# Substitutions in a minibinder against a bacterial aldoketomutase

An arginine offers a positive charge from one β strand of this bacterial aldoketomutase, close to a neighbouring strand rich in valine and a helix with both oily and charged side chains. This is the site addressed by a 73-residue minibinder. Every structure and outcome described here comes from computational prediction, and none from a binding experiment.

Target sequence: MSMKAKRLLHTRLRISNLEESIKFFTQVLGMNVVRQTKSPRGSVLTFLRIAGSEEEIELCYYPESGKVDVPPDLIHLAFEVDNLEQFGIHSSKLGYPFSDGPTITSSGTKFAFIDGPDGYEIELIERKENDSI

Starting binder sequence: GEALEELTDEEFWLRLAELFIKATERGIDVEEMNKKIVFLLTGDENANIYNMETEQRKAAYAEMKAYVEKKQQ

Here is the predicted structure of the unmutated complex.
């Protein structure tokens, strides 16, 4: 038995608009809704996942709690992408241009940011994979 | 005047959420159901109900509703 946490299961995000947020995570980031539940207070909880990952995003929609506005530099989520330039074209067409970057590190890693709904910052990272050496 | 924003899409998304809440309560794998039914209707394994055009998504919703209502847990 270990006294360490075993897994990060989900990250909960309060959201202001259910349609806008689900469209962002499903259409821009390509996530899938895996379940939805209703809390006792009536919040609509939406759980999303990327195929191949176990971690989930939990969107919490409860408009009576007020508008959500995440301050800059509070938190971000990072997602790996296959091609940052192509992802930027894709996300721009959907209304989410890069808010920062692209930036290329000395190791050749590329990253950029987009501002998701409610101000949730999303980092997009293209890492170099091994060639067939 | 111009009306405020159209409400039909907003109503659809809330109704879809109610259906998926019921599906979850019945132990249905919502991701699997979504992929199966959308693929049956479109032939596109990358499509999902959230990025379908309005006419197709109404058909997908009807199929999902029938699926959820037939399942018992």

In the starting model, the binder's first helix runs from the target helix (Glu19, Ile22, Lys23) to a target strand (Arg35 to Lys38). Its second helix meets target Asn32, Val34, Arg35 and Arg49, and a binder loop lies beside target Thr26 and Gln27. Each round alters the best design so far, called the reference, and is compared with it. All substitutions are in the binder.

## Round 1: Y50F

Y50F, in the binder's loop, leaves predicted affinity essentially unchanged. Tyr50 rests against target Ile22, Thr26 and Val33, and its backbone hydrogen-bonds to Gln27. Phenylalanine keeps the Ile22 and Val33 contacts but loses the others, suggesting that the ring matters more than its hydroxyl. The starting design remains the reference.

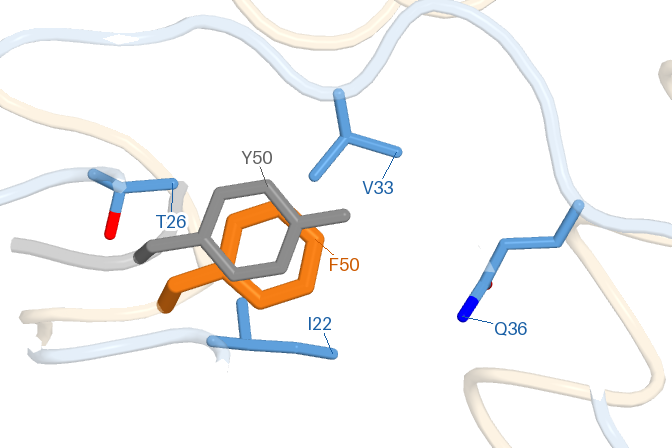
Y50F beside target Ile22, Thr26 and Val33, with the old side chain in gray, the new in orange and target residues in blue. Only one of the repeated predictions is pictured each time, with dashes for its possible hydrogen bonds; some don't hold up in repeat predictions, and the text doesn't count them.

## Round 2: I21H and E31D

Together, I21H and E31D are predicted to diminish binding sharply. Ile21, on the first helix, lies across target Gln36, Thr37 and Lys38. Glu31, on the second, hydrogen-bonds to target Asn32, touches Val34 and forms a salt bridge with Arg49. The variant cannot be placed reliably on the target. Histidine is more polar and aspartate has less reach, so either could be responsible. Neither is kept.

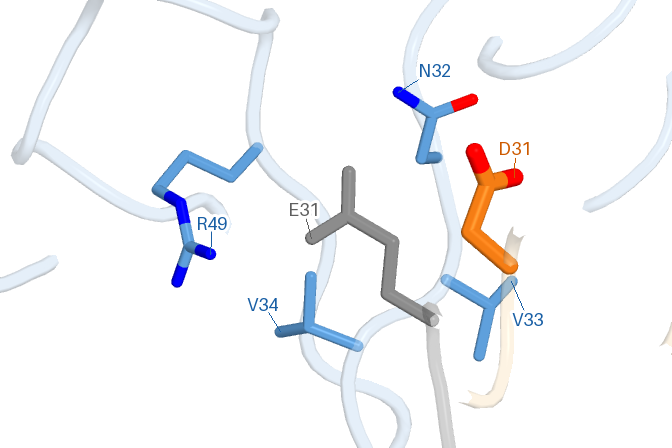
E31D near target Asn32, Val34 and Arg49.

## Round 3: L14D and E31I

The variant with L14D and E31I scores below the reference. Leu14, on the first helix, originally touches target Tyr61. The binder now adopts another pose, with Asp14 paired to target Lys93 and Ile31 against Glu85, Pro102 and Lys110. Losing a hydrophobic contact and the Arg49 salt bridge together may undermine the original placement. Both are dropped.

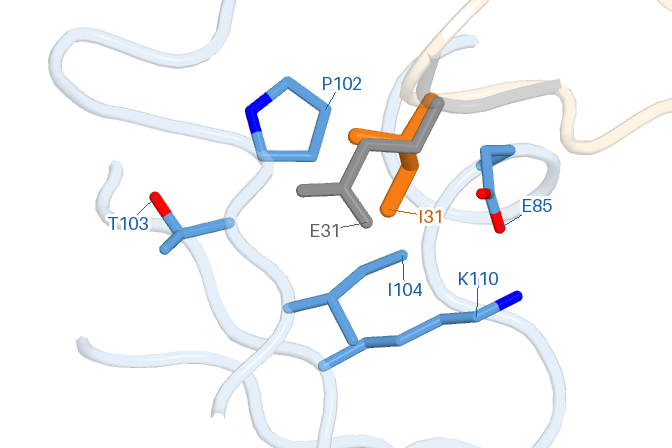
E31I near target Glu85, Pro102 and Lys110, with the old binder superimposed on the new pose.

## Round 4: N51A

Predicted affinity rises with N51A. Asn51, in the binder's loop, leans on target Gln27, whereas alanine only grazes it. Binder Val30 also loses contact with target Arg35. The contacts do not explain the gain, although an amide with no hydrogen bond to the target may have had little to offer. N51A enters the reference.

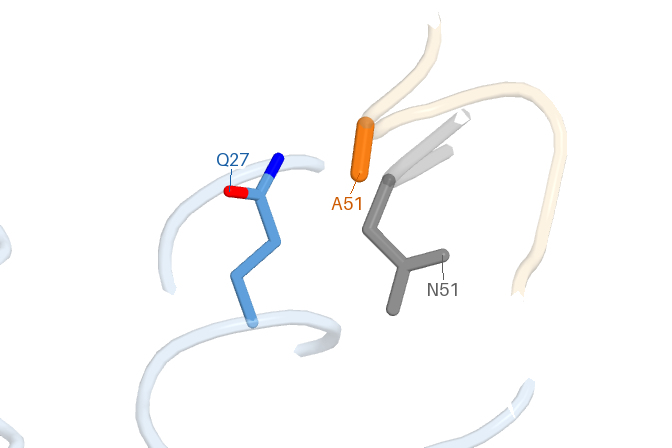
N51A beside target Gln27.

## Round 5: A17S

A17S gives a poorer predicted binder. Ala17, on the first helix, makes faint contact with target Leu18, Gln36 and Val44. Serine brushes only Leu18 and Gln36, while binder Val30 shifts from target Val34 to Arg35. The new hydroxyl finds no hydrogen bond to the target in this model, which may be a cost in partly hydrophobic surroundings. The reference keeps Ala17.

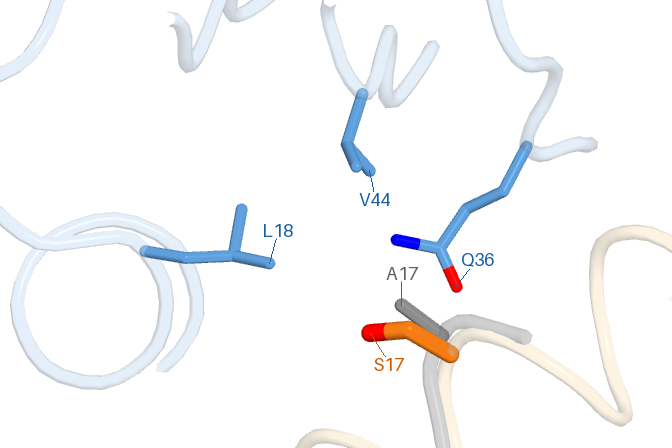
A17S among target Leu18, Gln36 and Val44.

## Round 6: A17S and T24N

Combining A17S with T24N is predicted to diminish binding. This time Ser17 hydrogen-bonds to target Gln36. Further along the first helix, Thr24 had touched target Arg35 and hydrogen-bonded to the Gln36 backbone, whereas Asn24 only skims Arg35, Gln36 and Thr37. Binder Leu14 also leaves target Tyr61. The serine's bond is evidently not enough here, and the pair is set aside.

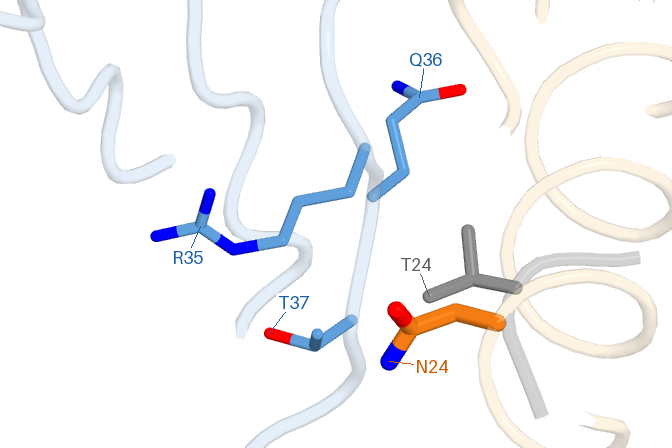
T24N along target Arg35, Gln36 and Thr37.

## Round 7: W13I and A17S

W13I with A17S scores above the reference. Trp13, on the first helix, covers target Glu19, Ile22 and Lys23 and hydrogen-bonds to Glu19. Isoleucine gives up that bond but touches the same residues, and Ser17 hydrogen-bonds to target Gln36. Binder Asp9 is no longer close to the like charge of target Glu19, and both it and binder Glu10 form salt bridges with target Lys23.

Since A17S alone scored lower, W13I makes the difference in the presence of serine, plausibly because a smaller side chain lets the helix settle with its charges better matched. Both substitutions are carried forward.

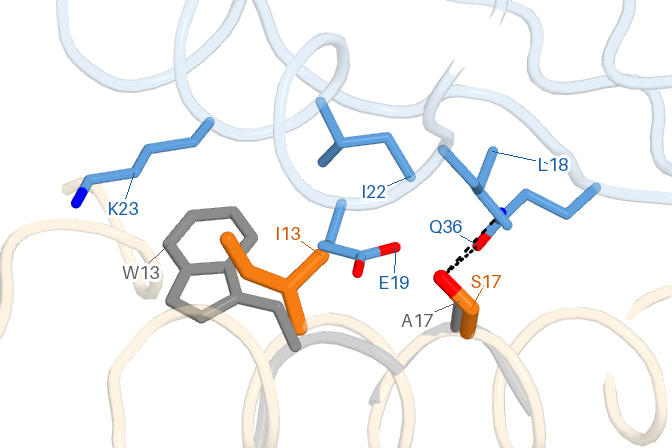
W13I and A17S near target Glu19, Ile22, Lys23 and Gln36, with the old binder superimposed on the new pose.

## Round 8: D9F and E31R

With D9F and E31R, predicted affinity falls steeply. In the reference, Asp9 pairs with target Lys23 and Glu31 with target Arg49. The variant removes both acids and puts a positive charge where it could repel Arg49, and no dependable pose emerges. Lost charge pairing is a likely cause, though the two effects cannot be separated. The reference stands.

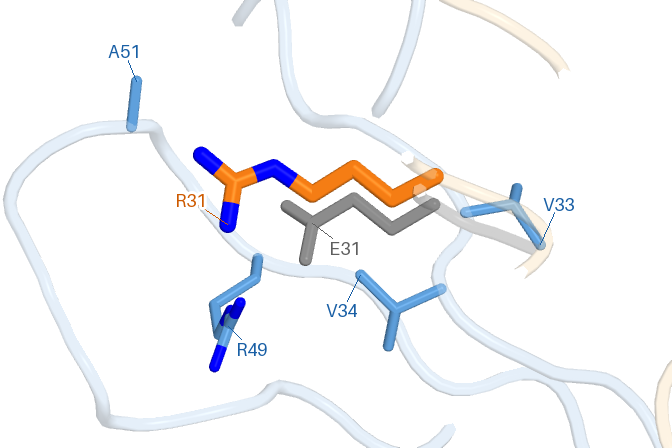
E31R near target Val34, Arg49 and Ala51.

## Round 9: Y50E

Y50E is predicted to diminish binding. Glutamate retains the tyrosine's contact with target Thr26 and its backbone hydrogen bond to Gln27, but loses Ile22 and Val33. Phenylalanine kept those hydrophobic contacts at no apparent cost, so covering them seems to be this position's main job. Tyr50 stays.

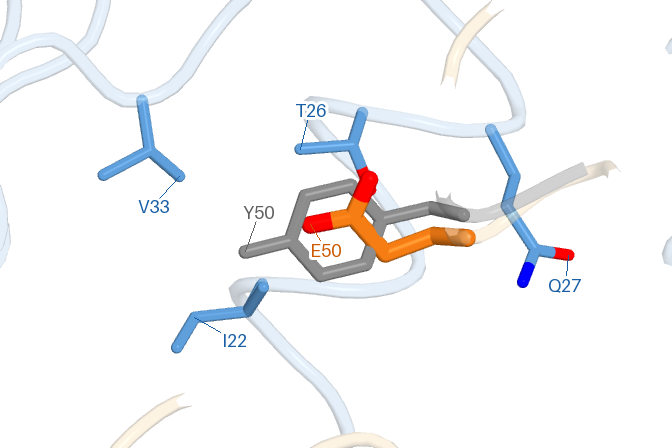
Y50E beside target Ile22, Thr26, Gln27 and Val33.

## Round 10: I21T

The I21T variant is a much poorer predicted binder. In the current reference, Ile21 rests on target Gln36 and Lys38, while threonine touches only Thr37. Both binder residues are β-branched, but threonine is smaller and polar. The position probably needs hydrophobic bulk to cover the carbon portions of these long target side chains. Ile21 is retained.

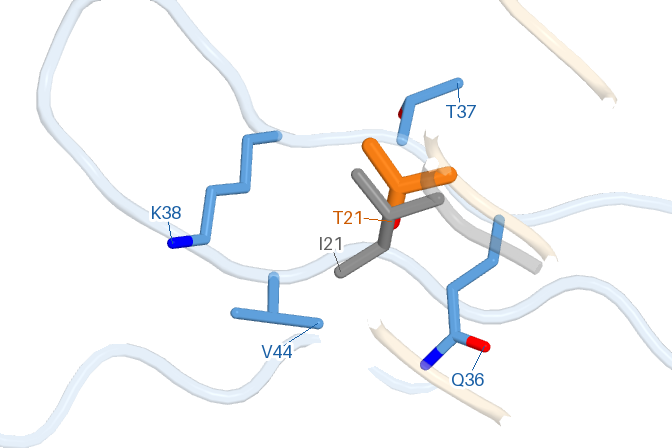
I21T over target Gln36, Thr37 and Lys38.

## Round 11: E10L

Predicted affinity falls with E10L. Leucine preserves this first-helix position's contact with target Glu19 but cannot form the salt bridge to Lys23. Binder Asp9 again sits near target Glu19, and binder Ile13 loses target Ile22. The acid at position 10 may therefore help hold the helix in register, and it stays in the reference.

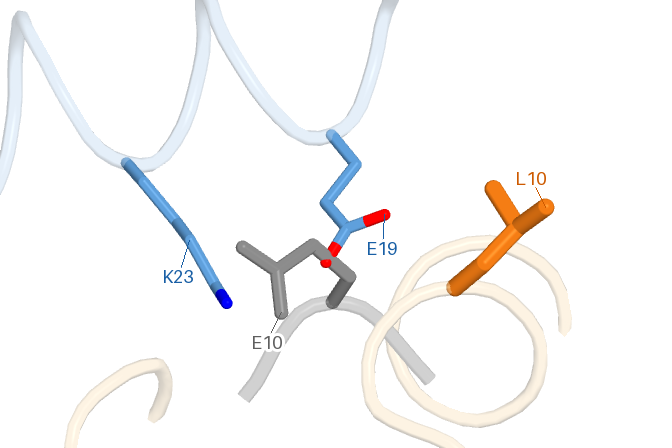
E10L beside target Glu19 and Lys23.

## Round 12: T24N

On its own, T24N is predicted to boost binding. Thr24 touches target Gln36 and hydrogen-bonds to its backbone, whereas Asn24 rests against Thr37. Elsewhere, binder Glu31 gains a backbone-to-backbone hydrogen bond with target Val34, and binder Asn46 meets target Ala51.

The benefit may come from this wider adjustment along the strands. The same substitution was part of a lower-scoring pair in round 6, when Trp13 was still present, so its value may depend on how the helix sits. T24N joins the reference.

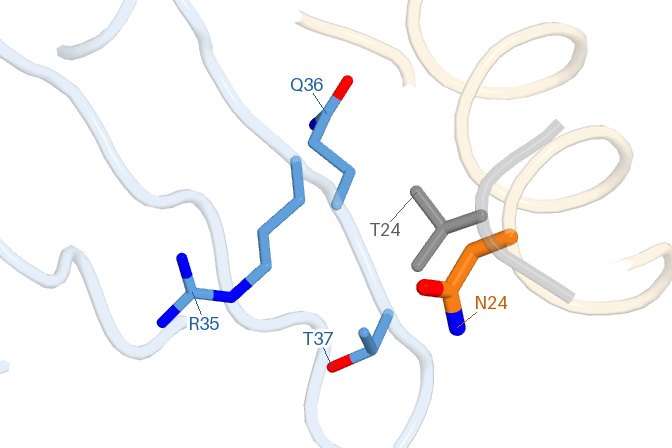
T24N next to target Arg35, Gln36 and Thr37.

## Round 13: R57A

R57A scores far below the reference. Arg57, on the third helix, only just reaches target Gln27, and alanine has no consistent target contact. The larger changes are on the first helix: Asp9 loses its hydrogen bond to target Gln27 and nears Glu19, and Glu10 loses its salt bridge to target Lys23. The arginine's own contact hardly explains the drop, so it may support the binder's fold or orientation. It is kept.

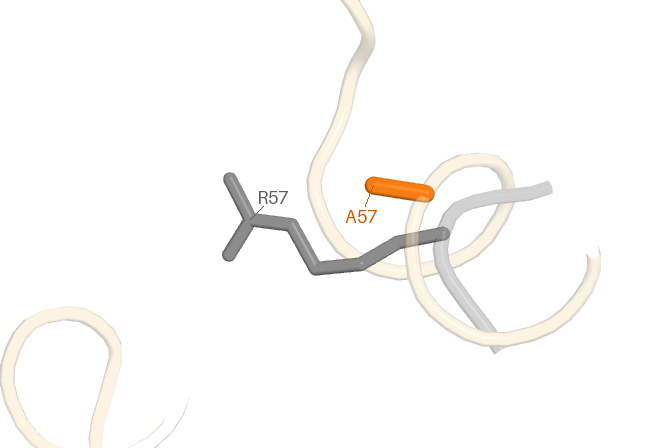
R57A, with the old binder superimposed on the new pose and no target residue near enough to draw.

## Round 14: I13V and E31W

I13V plus E31W makes a far poorer predicted binder. Valine touches target Leu18 and Glu19 but gives up the isoleucine's contacts with Ile22 and Lys23. Tryptophan spreads over target Asn32, Val34, Arg49 and Ala51, without the glutamate's salt bridge or backbone hydrogen bond. Binder Glu10 also loses its pairing with target Lys23. Either substitution could account for the drop, and neither is adopted.

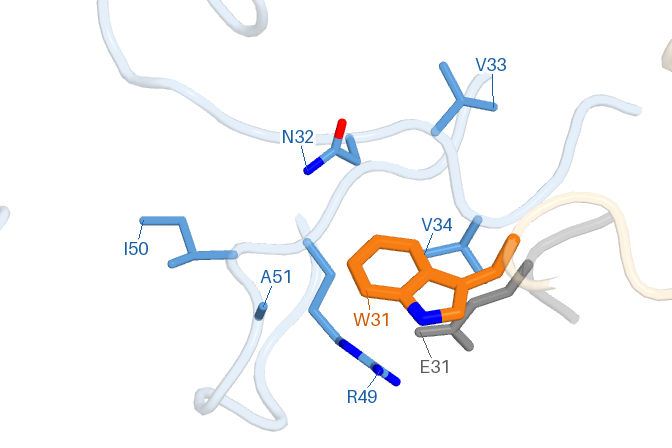
E31W against target Asn32, Val34, Arg49 and Ala51.

## Round 15: N24I

N24I lowers predicted affinity. Asparagine sits against target Thr37, while isoleucine makes only glancing contact with Arg35, Gln36 and Thr37. Threonine also scored below asparagine in this background, so a β-branched side chain may fit this stretch of strand less well. Asn24 remains.

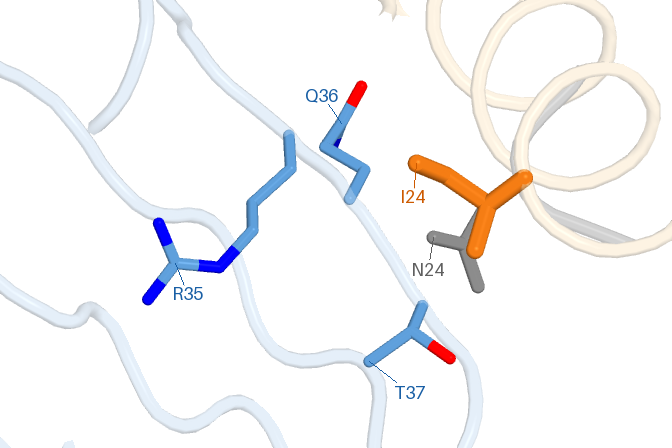
N24I alongside target Arg35, Gln36 and Thr37.

## Round 16: E10K and I21T

E10K and I21T together are predicted to diminish binding greatly. Lys10 still touches target Glu19 but replaces the salt bridge to Lys23 with a like charge. Thr21 only grazes target Gln36 and Lys38, where Ile21 had rested on Gln36 and Thr37. I21T alone already caused a large predicted drop, so the lysine's share is unknown. The reference is unchanged.

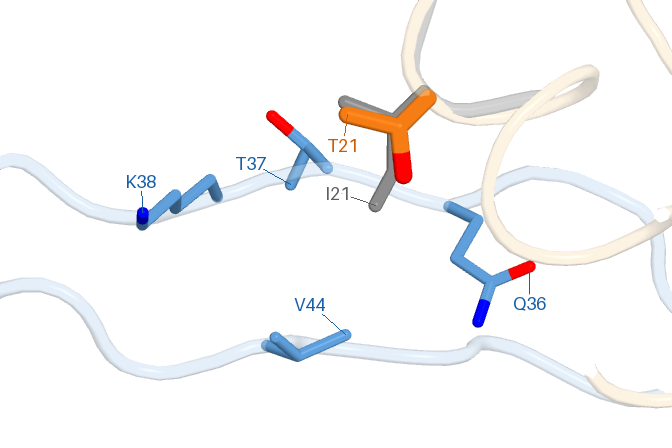
I21T near target Gln36, Thr37 and Lys38.

## Round 17: D9A

The D9A variant scores below the reference. Asp9, on the first helix, forms a salt bridge with target Lys23 and a hydrogen bond with Gln27, and alanine keeps no lasting contact. The backbone bond between binder Glu31 and target Val34 also disappears. The aspartate appears to secure this end of the interface, and it is retained.

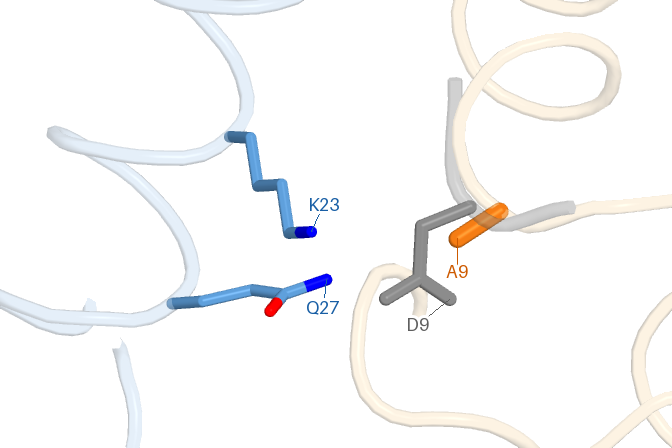
D9A beside target Lys23 and Gln27.

## Round 18: N24Q and V30P

Predicted affinity falls a long way with N24Q and V30P. In the reference, Asn24 touches target Thr37, and Val30, on the second helix, touches target Val34. The model finds no convincing placement for the variant. Glutamine may be too long, or proline may distort the backbone next to binder Glu31, but this pair cannot distinguish the two. Both are discarded.

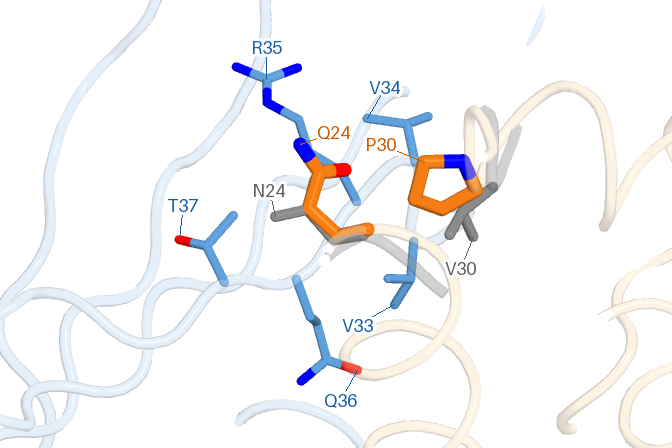
V30P and N24Q near target Val34, Gln36 and Thr37, with the variant superimposed on the earlier design's pose.

## Round 19: N46I

N46I yields a poorer predicted binder. Asn46, in the binder's loop, lies against target Ala51, whereas isoleucine makes no persistent target contact. The hydrogen bonds from binder Asp9 to target Gln27 and from binder Glu31 to the target Val34 backbone are also lost. Asparagine tolerates backbone angles that isoleucine resists, so a change in loop shape is a possible cause. Asn46 stays.

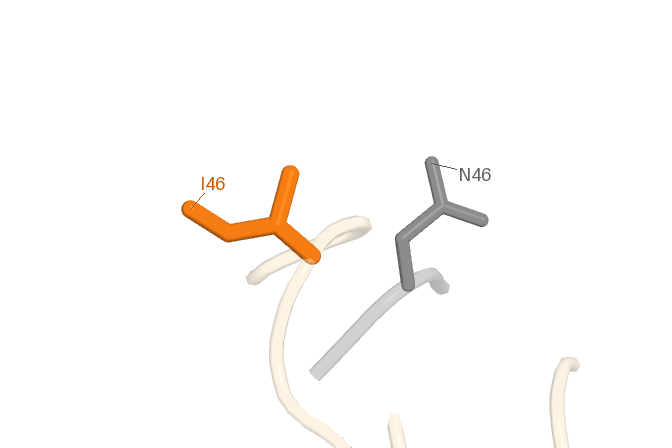
N46I, with the old binder superimposed on the new pose and no target residue within drawing range.

## The resulting design

The best design is the reference from round 12, carrying W13I, A17S, T24N and N51A. It scores far above the starting design, and its interface is predicted with confidence.

Final binder sequence: GEALEELTDEEFILRLSELFIKANERGIDVEEMNKKIVFLLTGDENANIYAMETEQRKAAYAEMKAYVEKKQQ

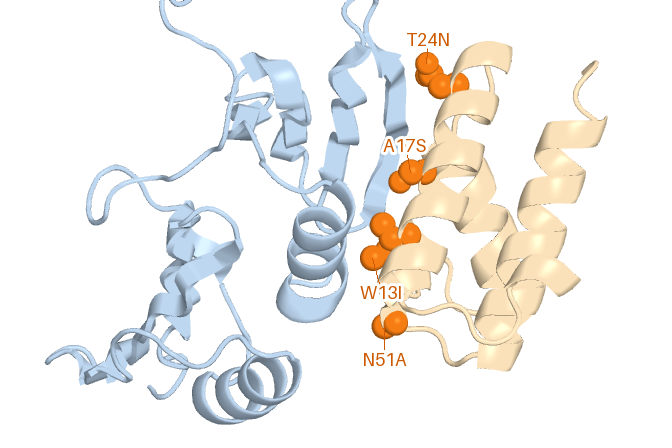
The whole final complex, with the target in pale blue, the binder in pale orange and side chains that differ from the start as orange spheres.

## What this target wants from a binder

Along the target helix, the predictions favor acids at binder positions 9 and 10 to pair with target Lys23, placed so that Asp9 avoids the charge of target Glu19. They also favor isoleucine over tryptophan at position 13, against target Ile22. Serine at 17 hydrogen-bonds to target Gln36, but appears in an improved design only alongside Ile13.

Along the target strands, they favor hydrophobic bulk at binder position 21 and, with the first helix seated this way, asparagine at 24 against target Thr37. Binder Phe20 and Val30 cover target Val33 and Val34, though neither was varied alone. Glutamate at 31 pairs with target Arg49 and seems worth preserving: every variant replacing it scored lower, although each also carried another substitution.

In the binder's loop, the predictions favor an aromatic ring at 50 over target Ile22 and Val33, alanine at 51 and asparagine at 46. Binder Arg57 matters despite its minimal contact. The choices to avoid are threonine at 21, a negative charge at 50, isoleucine at 24 or 46, alanine at 57, and removal of either acid facing target Lys23.